# Shaping a minibinder against natural cytotoxicity triggering receptor 3

How does a small protein get a grip on a surface where oily side chains, charged groups and polar backbone sit side by side? Covering the oily parts releases water, but every polar group buried along the way needs a new partner. That was the problem posed by natural cytotoxicity triggering receptor 3 from Leptobrachium leishanense, possibly represented here by just one domain.

Target sequence: MKFLSLLLSLIVSQSRMVNATVGDSVTLECNYTINSSINITLGWYKWYRHLLHGDEVSNTTGYYKGRVSMASPSDFIEKASASITLHNLNISDTGMYVCEVNINEIISGHGNGTFLNVTGETIGLFSEGICHIDCKNSRNRQIVFHFVV

Starting binder, 64 residues: MREKLKKMSKEERRRFLYRRAKRFLKRHFKPRWSPFDIEPSSDGDAYYLEFESDDGKYILKFPV

This is the structural model for those sequences.
């Protein structure tokens, strides 16, 4: 086999956007694909807020402490998943989240980022006015949040 | 190695694999001082470890 004819590649895939509501939980999907049948024996993944190598999303330290369910070792190795779940969302969680994966200390890759859009439950402050509470009292409860800037 | 493991109780097997993994980590990664857990793979042919090193947390697949 010729050395130049073999390229190892790692593709990291993230959803482009995900919507969620204040107080809920949301899963930020991250999956990876390697173009060869290498035996994965060592690895890591990280999630960053805003941009690659920015503030880490961690359950043990920082802003997200206690609010993150991380991918398990078996999810990461067997299912090729570095997906995480953010809990107890608030408006300030809105933003870009980038997933990075490293395999065997040989190859790294990152996704293109996921925009998480967190909206609150509001009643009619901006779009529905005073009468809109009655309009929302039908079979389907719908809460619309608008910023008037 | 699998034949030896089959003769062990679940607890004996866990302790044996933990010591083996600890020797491997000590030789190759100089882990931080913290306990690590091991977790069996779904097919039973390996164990997973999470450990912390100087440059972060890692996931290691350690074969049986």
């Amino acid at each position: 086999m010729k050395f130049l004819s073999l390229l190892l590649s790692l593709i990291v895939s993230q959803s482009r956007m995900v919507n969620a509501t204040v107080g809920d939980s949301v899963t930020l999907e991250c999956n990876y694909t390697i173009n060869s049948s290498i035996n994965i024996t060592l690895g890591w993944y990280k999630w960053y807020r805003h941009l690659l190598h920015g503030d880490e999303v961690s359950n043990t330290t920082g802003y997200y402490k206690g609010r993150v369910s991380m991918a398990s070792p078996s999810d990461f190795i067997e299912k090729a998943s570095a997906s995480i779940t953010l809990h107890n969302l608030n408006i300030s969680d809105t933003g870009m989240y980038v997933c990075e994966v490293n395999i065997n200390e040989i190859i790294s890759g990152h996704g293109n980022g996921t925009f998480l859009n967190v909206t609150g439950e509001t009643i009619g402050l901006f779009s529905e006015g005073i009468c809109h509470i009655d309009c929302k009292n039908s079979r389907n409860r719908q809460i619309v949040f608008h910023f008037v800037v | 190695m699998r034949e030896k493991l089959k003769k062990m109780s679940k607890e004996e097997r866990r302790r044996f694999l933990y010591r083996r993994a600890k020797r491997f980590l000590k030789r190759h990664f100089k882990p931080r001082w913290s306990p690590f857990d091991i977790e069996p793979s779904s097919d039973g042919d390996a164990y997973y470890l999470e450990f912390e090193s100087d440059d972060g947390k890692y996931i290691l697949k350690f074969p049986v």

Every structure and effect described here came from computer prediction, and none was measured. Each round altered the template, meaning the best design so far. The first template had no reliably predicted position on the target.

## Round 1: E39K

We began by reversing a charge in the binder's first strand, where E39 had no dependable contacts. The calculation disfavored E39K. The binder still lacked a credible pose, leaving no contacts to explain why.

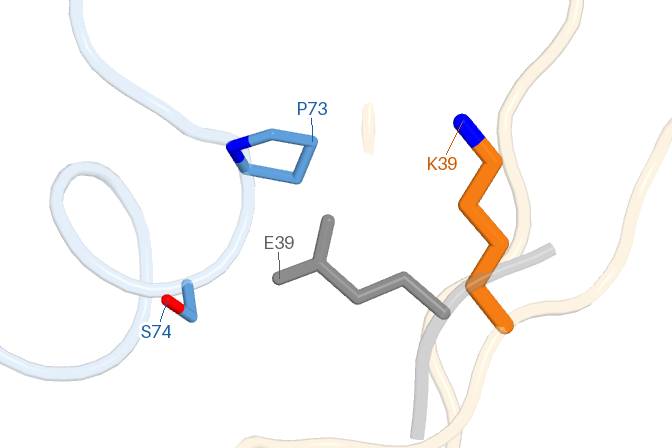
E39K near target P73 and S74, with the old side chain gray, the new one orange and target residues blue. Throughout, dashed lines are the polar contacts of just the one model drawn; the text counts only contacts that most of the models share.

## Round 2: S41A

Next, binder loop residue S41, also without a known partner, lost its hydroxyl. The modelled interaction got weaker. Placement remained uncertain, and the starting design stayed the template.

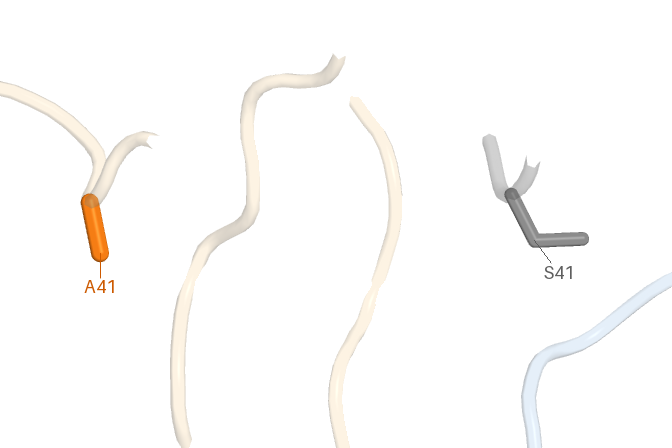
S41A, with no target residue close enough to draw.

## Round 3: P31R

Binder loop residue P31, likewise without an established contact, became arginine. This was predicted to stabilize the complex greatly, and P31R entered the template. The binder now had a defined pose, with R31 forming a salt bridge to target E105. A long, positive side chain suits that carboxylate, although removing proline's backbone constraint may also have helped.

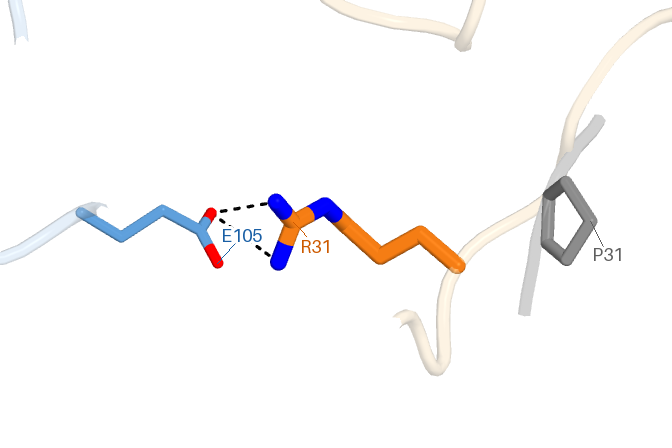
P31R with target E105.

## Round 4: Y58V

In the binder's third strand, Y58 rested against target L42 and W44. Replacing it with valine was disfavored by the calculation. V58 reached only W44, and binder F29 also lost L42, while binder D54, D55 and K57 gained contacts along target W44 to K46. Those gains apparently did not repay the uncovering of L42.

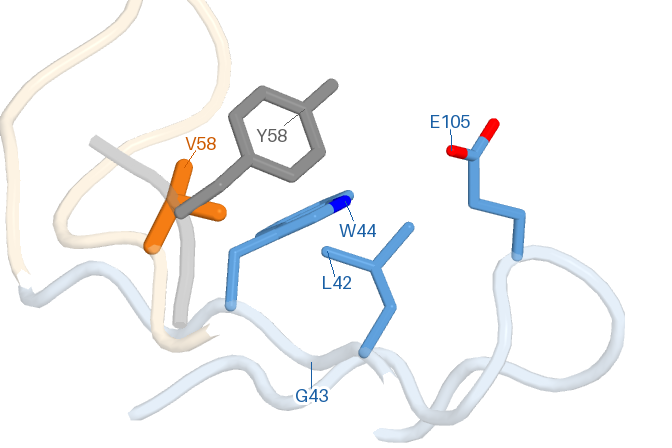
Y58V with target L42, G43, W44 and E105.

## Round 5: H28N

H28, in the binder's second helix, had no persistent target contact. With asparagine there, the modelled interaction became much weaker. The pose turned unreliable, for reasons the contacts did not reveal.

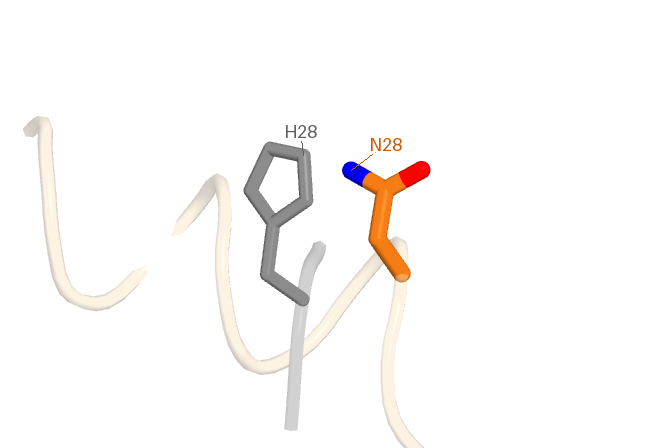
H28N, with no target residue within drawing range.

## Round 6: Y58W

We returned to binder Y58, lying on target L42 and W44, and enlarged it to tryptophan. The change was predicted to destabilize the complex severely. Yet W58 kept both partners and added target G43 and E105. The larger ring may have fitted awkwardly; touching more residues was no guarantee of improvement.

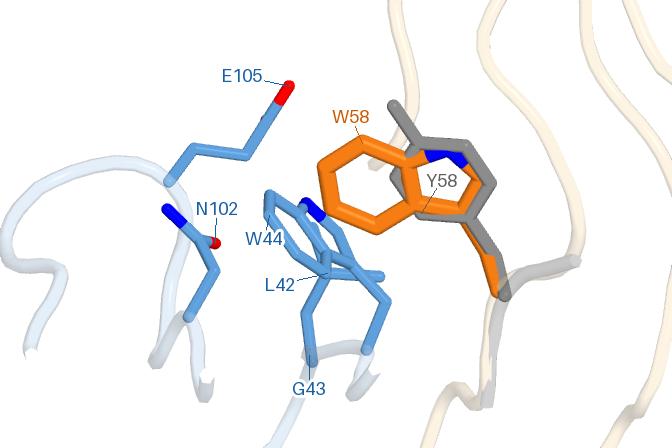
Y58W with target L42, G43, W44, N102 and E105.

## Round 7: S42K, E50I and I59S

Three binder residues changed together. Loop residue S42 had hydrogen-bonded to target E78, and second-strand E50 had leaned on target P73. Third-strand I59 had paired its backbone with target G43 and packed against P73, F76 and I77.

The calculation strongly disfavored the trio, and no trustworthy pose remained. Serine is a poor substitute for isoleucine against a hydrophobic patch, but the blame could not be assigned to one change.

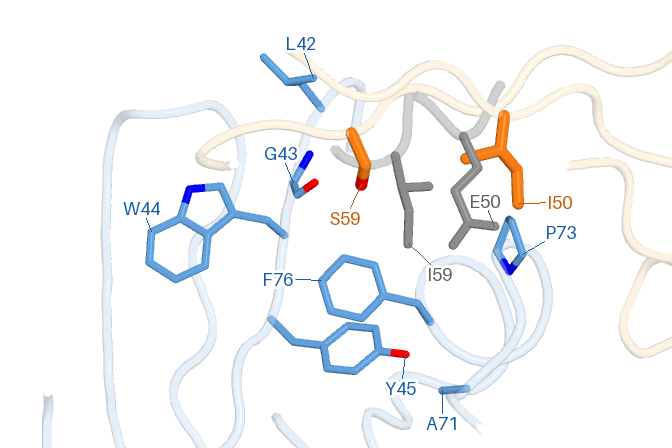
I59S and E50I with target residues including G43, P73 and F76.

## Round 8: R31Y

Here tyrosine replaced binder R31, the salt-bridge partner of target E105. The modelled interaction weakened sharply. Y31 found no lasting contact, suggesting that arginine's charge and reach mattered beyond simply removing proline.

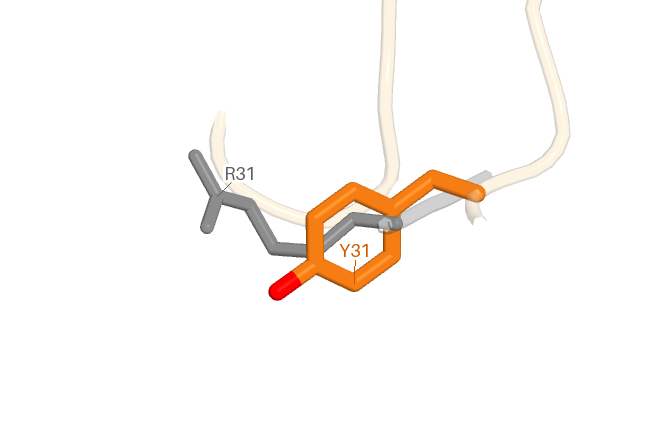
R31Y, with no target residue near enough to show.

## Round 9: F29V, E39D and S42D

Binder loop residue F29 had covered target L42, binder E39 had touched target P73 and hydrogen-bonded to S74, and binder S42 had bonded to target E78. Changing all three was predicted to destabilize the complex greatly. The pose became uncertain. Aspartate could have repelled E78, and the two shortened side chains could have lost reach, but these effects were not separated.

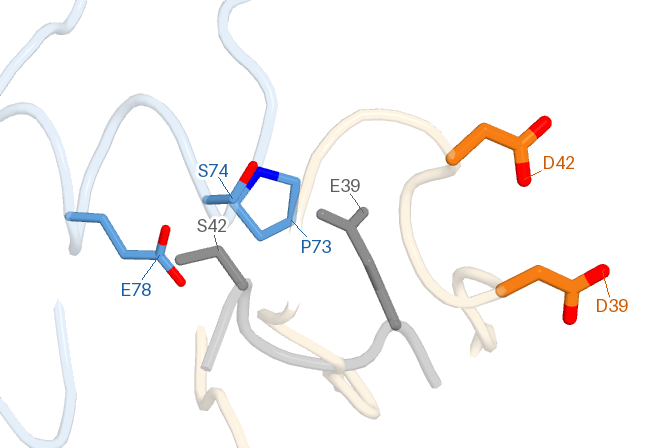
E39D and S42D with target P73, S74 and E78.

## Round 10: D54S

Binder loop residue D54, which had no steady partner, became serine. The calculation favored this, and D54S joined the template. S54 showed no steady contact in this comparison either, so direct contacts did not explain the gain. Removing a negative charge may have helped indirectly.

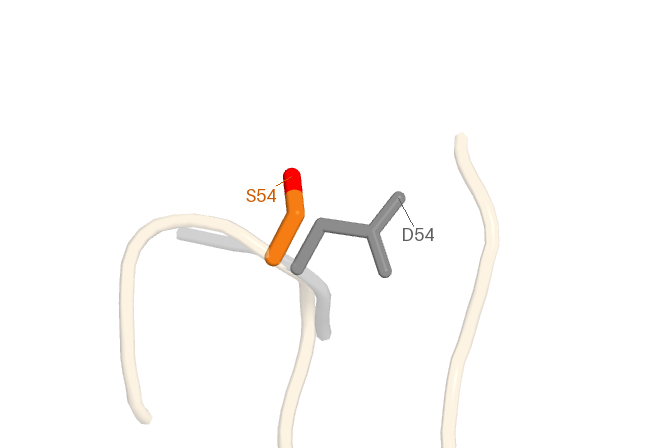
D54S, with no target residue close enough to draw.

## Round 11: R31I, E39V and Y48S

Binder R31 had paired with target E105, and binder E39 with target P73 and S74. Y48, in the binder's second strand, had lain across target P73, S74, I77 and E78, hydrogen-bonding to the last.

With all three replaced, the modelled interaction was far weaker and the binder could not be placed reliably. The loss of a salt bridge, hydrogen bonds and a broad aromatic contact probably contributed in unknown shares.

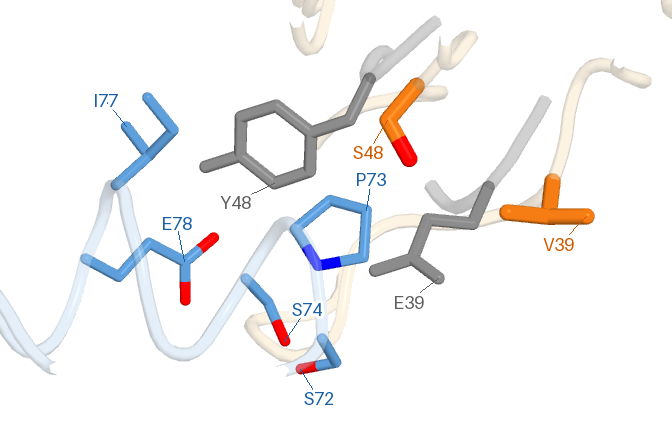
Y48S and E39V with target S72, P73, S74, I77 and E78.

## Round 12: F29Y, E39D and K57M

Beforehand, binder F29 sat on target L42, binder E39 engaged target P73 and S74, and K57, in the binder's third strand, grazed target G43 and W44. This combination was predicted to destabilize the complex.

Y29 added target E105, and binder L25 and L60 gained packing, but M57 only brushed W44. D39 scarcely reached P73 and lost the S74 hydrogen bond. Aspartate may have been too short, though it was never tested alone.

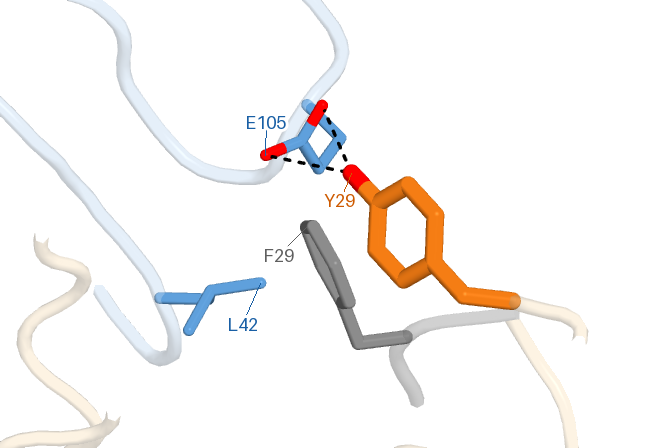
F29Y with target L42 and E105.

## Round 13: F62L

F62, in the binder's third strand, made no regular target contact and became leucine. The modelled interaction was essentially unchanged, so the template stood. L62 also stayed clear of the target. Elsewhere, binder L60 gained target T41 while binder F29 lost L42, perhaps an even trade.

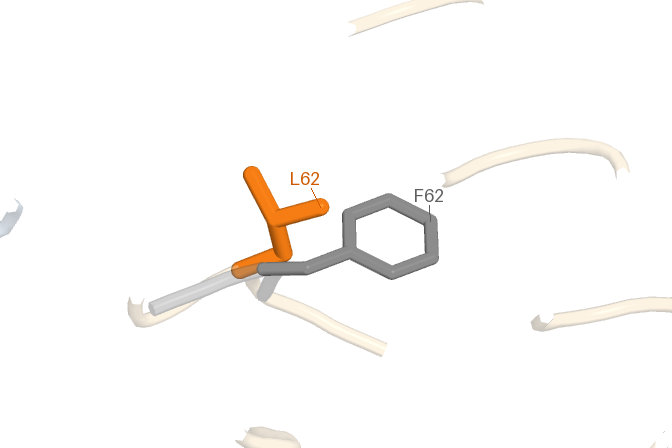
F62L, with no target residue within drawing range.

## Round 14: Y58L

Leucine now took the place of binder Y58 against target L42 and W44. The calculation came out heavily against it. L58 retained both partners, so the contacts alone did not account for the drop. With valine and tryptophan also disfavored, precise fit seemed to matter more than hydrophobicity.

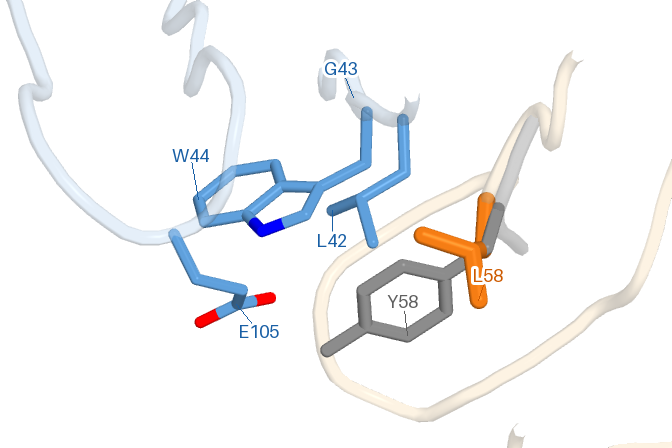
Y58L with target L42, G43, W44 and E105.

## Round 15: F36L, Y58L and K61N

In the binder's first strand, F36 had no steady contact. In the third, Y58 touched target L42 and W44, while K61 packed against target T41 and paired with its backbone. Together, the changes were predicted to stabilize the complex, and all three entered the template.

L36 remained out of contact, and L58 kept both partners. N61 retained T41 and added a hydrogen bond to the backbone of target I40, a job that suits a short amide. Binder F24, L25 and F29 gained target T41, L42 and E105 respectively, while binder D55 lost its bond to target K46. Since Y58L alone had been strongly disfavored, its companions apparently compensated, though neither was tested separately.

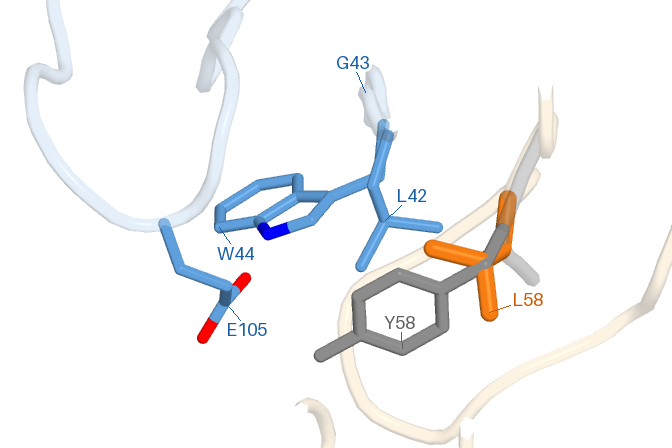
Y58L with target L42, G43, W44 and E105.

## Round 16: P35F

Binder P35, in the first strand and without a steady partner, became phenylalanine. The modelled interaction got much weaker. F35 made no stable contact, but binder R31 now approached target K46 and binder D55 approached target E56, both like-charge pairs. Binder L25, S54 and D55 also lost contacts. Proline may have held the neighboring structure in a useful shape.

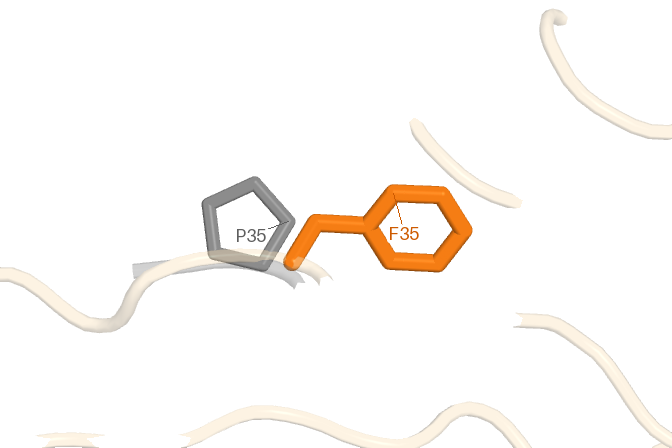
P35F, with no target residue near enough to show.

## Round 17: K26A, K57L and L58R

K26, in the binder's second helix, had no persistent contact. Binder K57 paired its backbone with target Y45 and packed against Y45 and M70, while binder L58 covered target L42 and W44. The calculation had no clear preference, and the template was kept.

A26 remained unengaged, and L57 merely skimmed W44. R58 gave up L42 but kept W44 and formed a salt bridge with target E105. Binder H28, F51 and D55 gained contacts, while binder E39 lost its hydrogen bonds and F29 lost E105. Gains and losses plausibly cancelled.

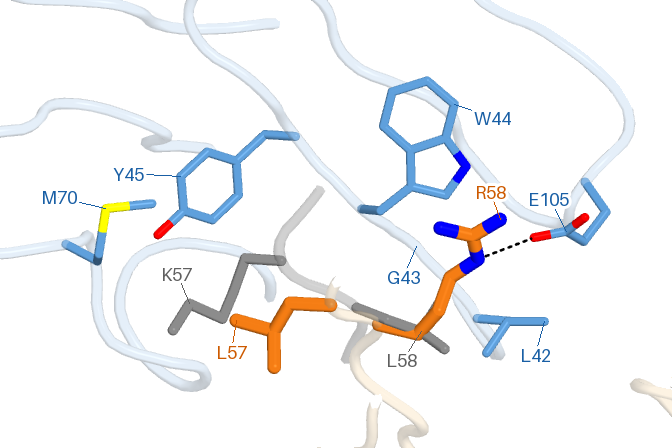
L58R and K57L with target L42, G43, W44, Y45, M70 and E105.

## Round 18: I38T

Binder I38, a first-strand residue with no steady target contact, became threonine. This was predicted to destabilize the complex severely, and the pose was no longer dependable. Isoleucine may have supported the binder's own fold, but the interface contacts offered no explanation.

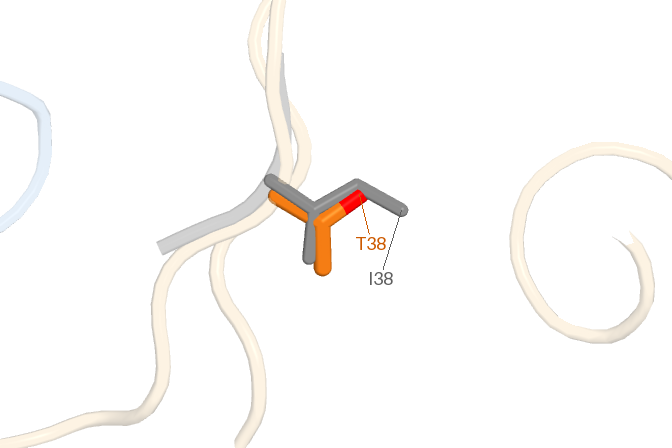
I38T, with no target residue close enough to draw.

## The resulting design

The best design came from round 15 and carried P31R, F36L, D54S, Y58L and K61N. The calculation favored it far above the start and placed it confidently on the target.

Final sequence: MREKLKKMSKEERRRFLYRRAKRFLKRHFKRRWSPLDIEPSSDGDAYYLEFESSDGKLILNFPV

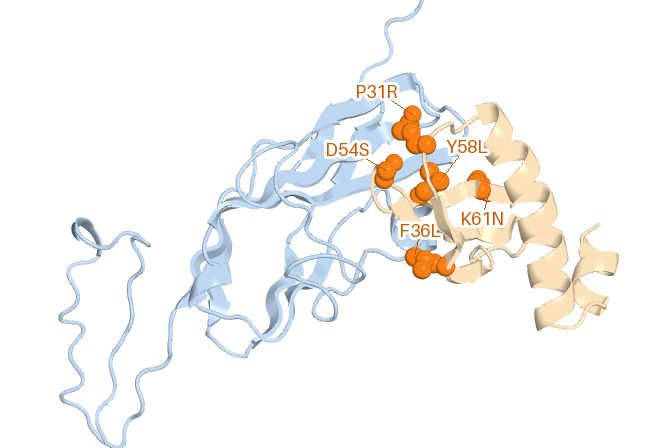
The final complex, with the target pale blue, the binder pale orange and side chains that differ from the start as orange spheres.

## What this target wants

The predictions favored a binder strand running along the target's own, with the backbones of binder K57, I59 and N61 bonded to target Y45, G43 and T41. Hydrophobic side chains surrounded this pairing. Binder F24, L25, F29, L58 and L60 covered target L42, L58 also met W44, and I59 lay against target Y45, P73, F76 and I77.

The clearest single preference was arginine at binder position 31, facing target E105. At the target's helix, the favored design used Y48 for aromatic packing and a hydrogen bond to E78, a small polar S42 for further bonds to E78, and E39 to reach S74. These three were only ever changed in groups or, for E39, before a pose existed, so their individual worth remained uncertain. Serine was preferred over aspartate at binder position 54.

The predictions argued against removing the charge of binder R31, swapping binder position 58 alone for another hydrophobic residue, or stripping several contacts to the target's helix at once. They also warned against treating binder H28, P35 and I38 as spare, since a single change at each greatly weakened the modelled interaction even though none steadily touched the target.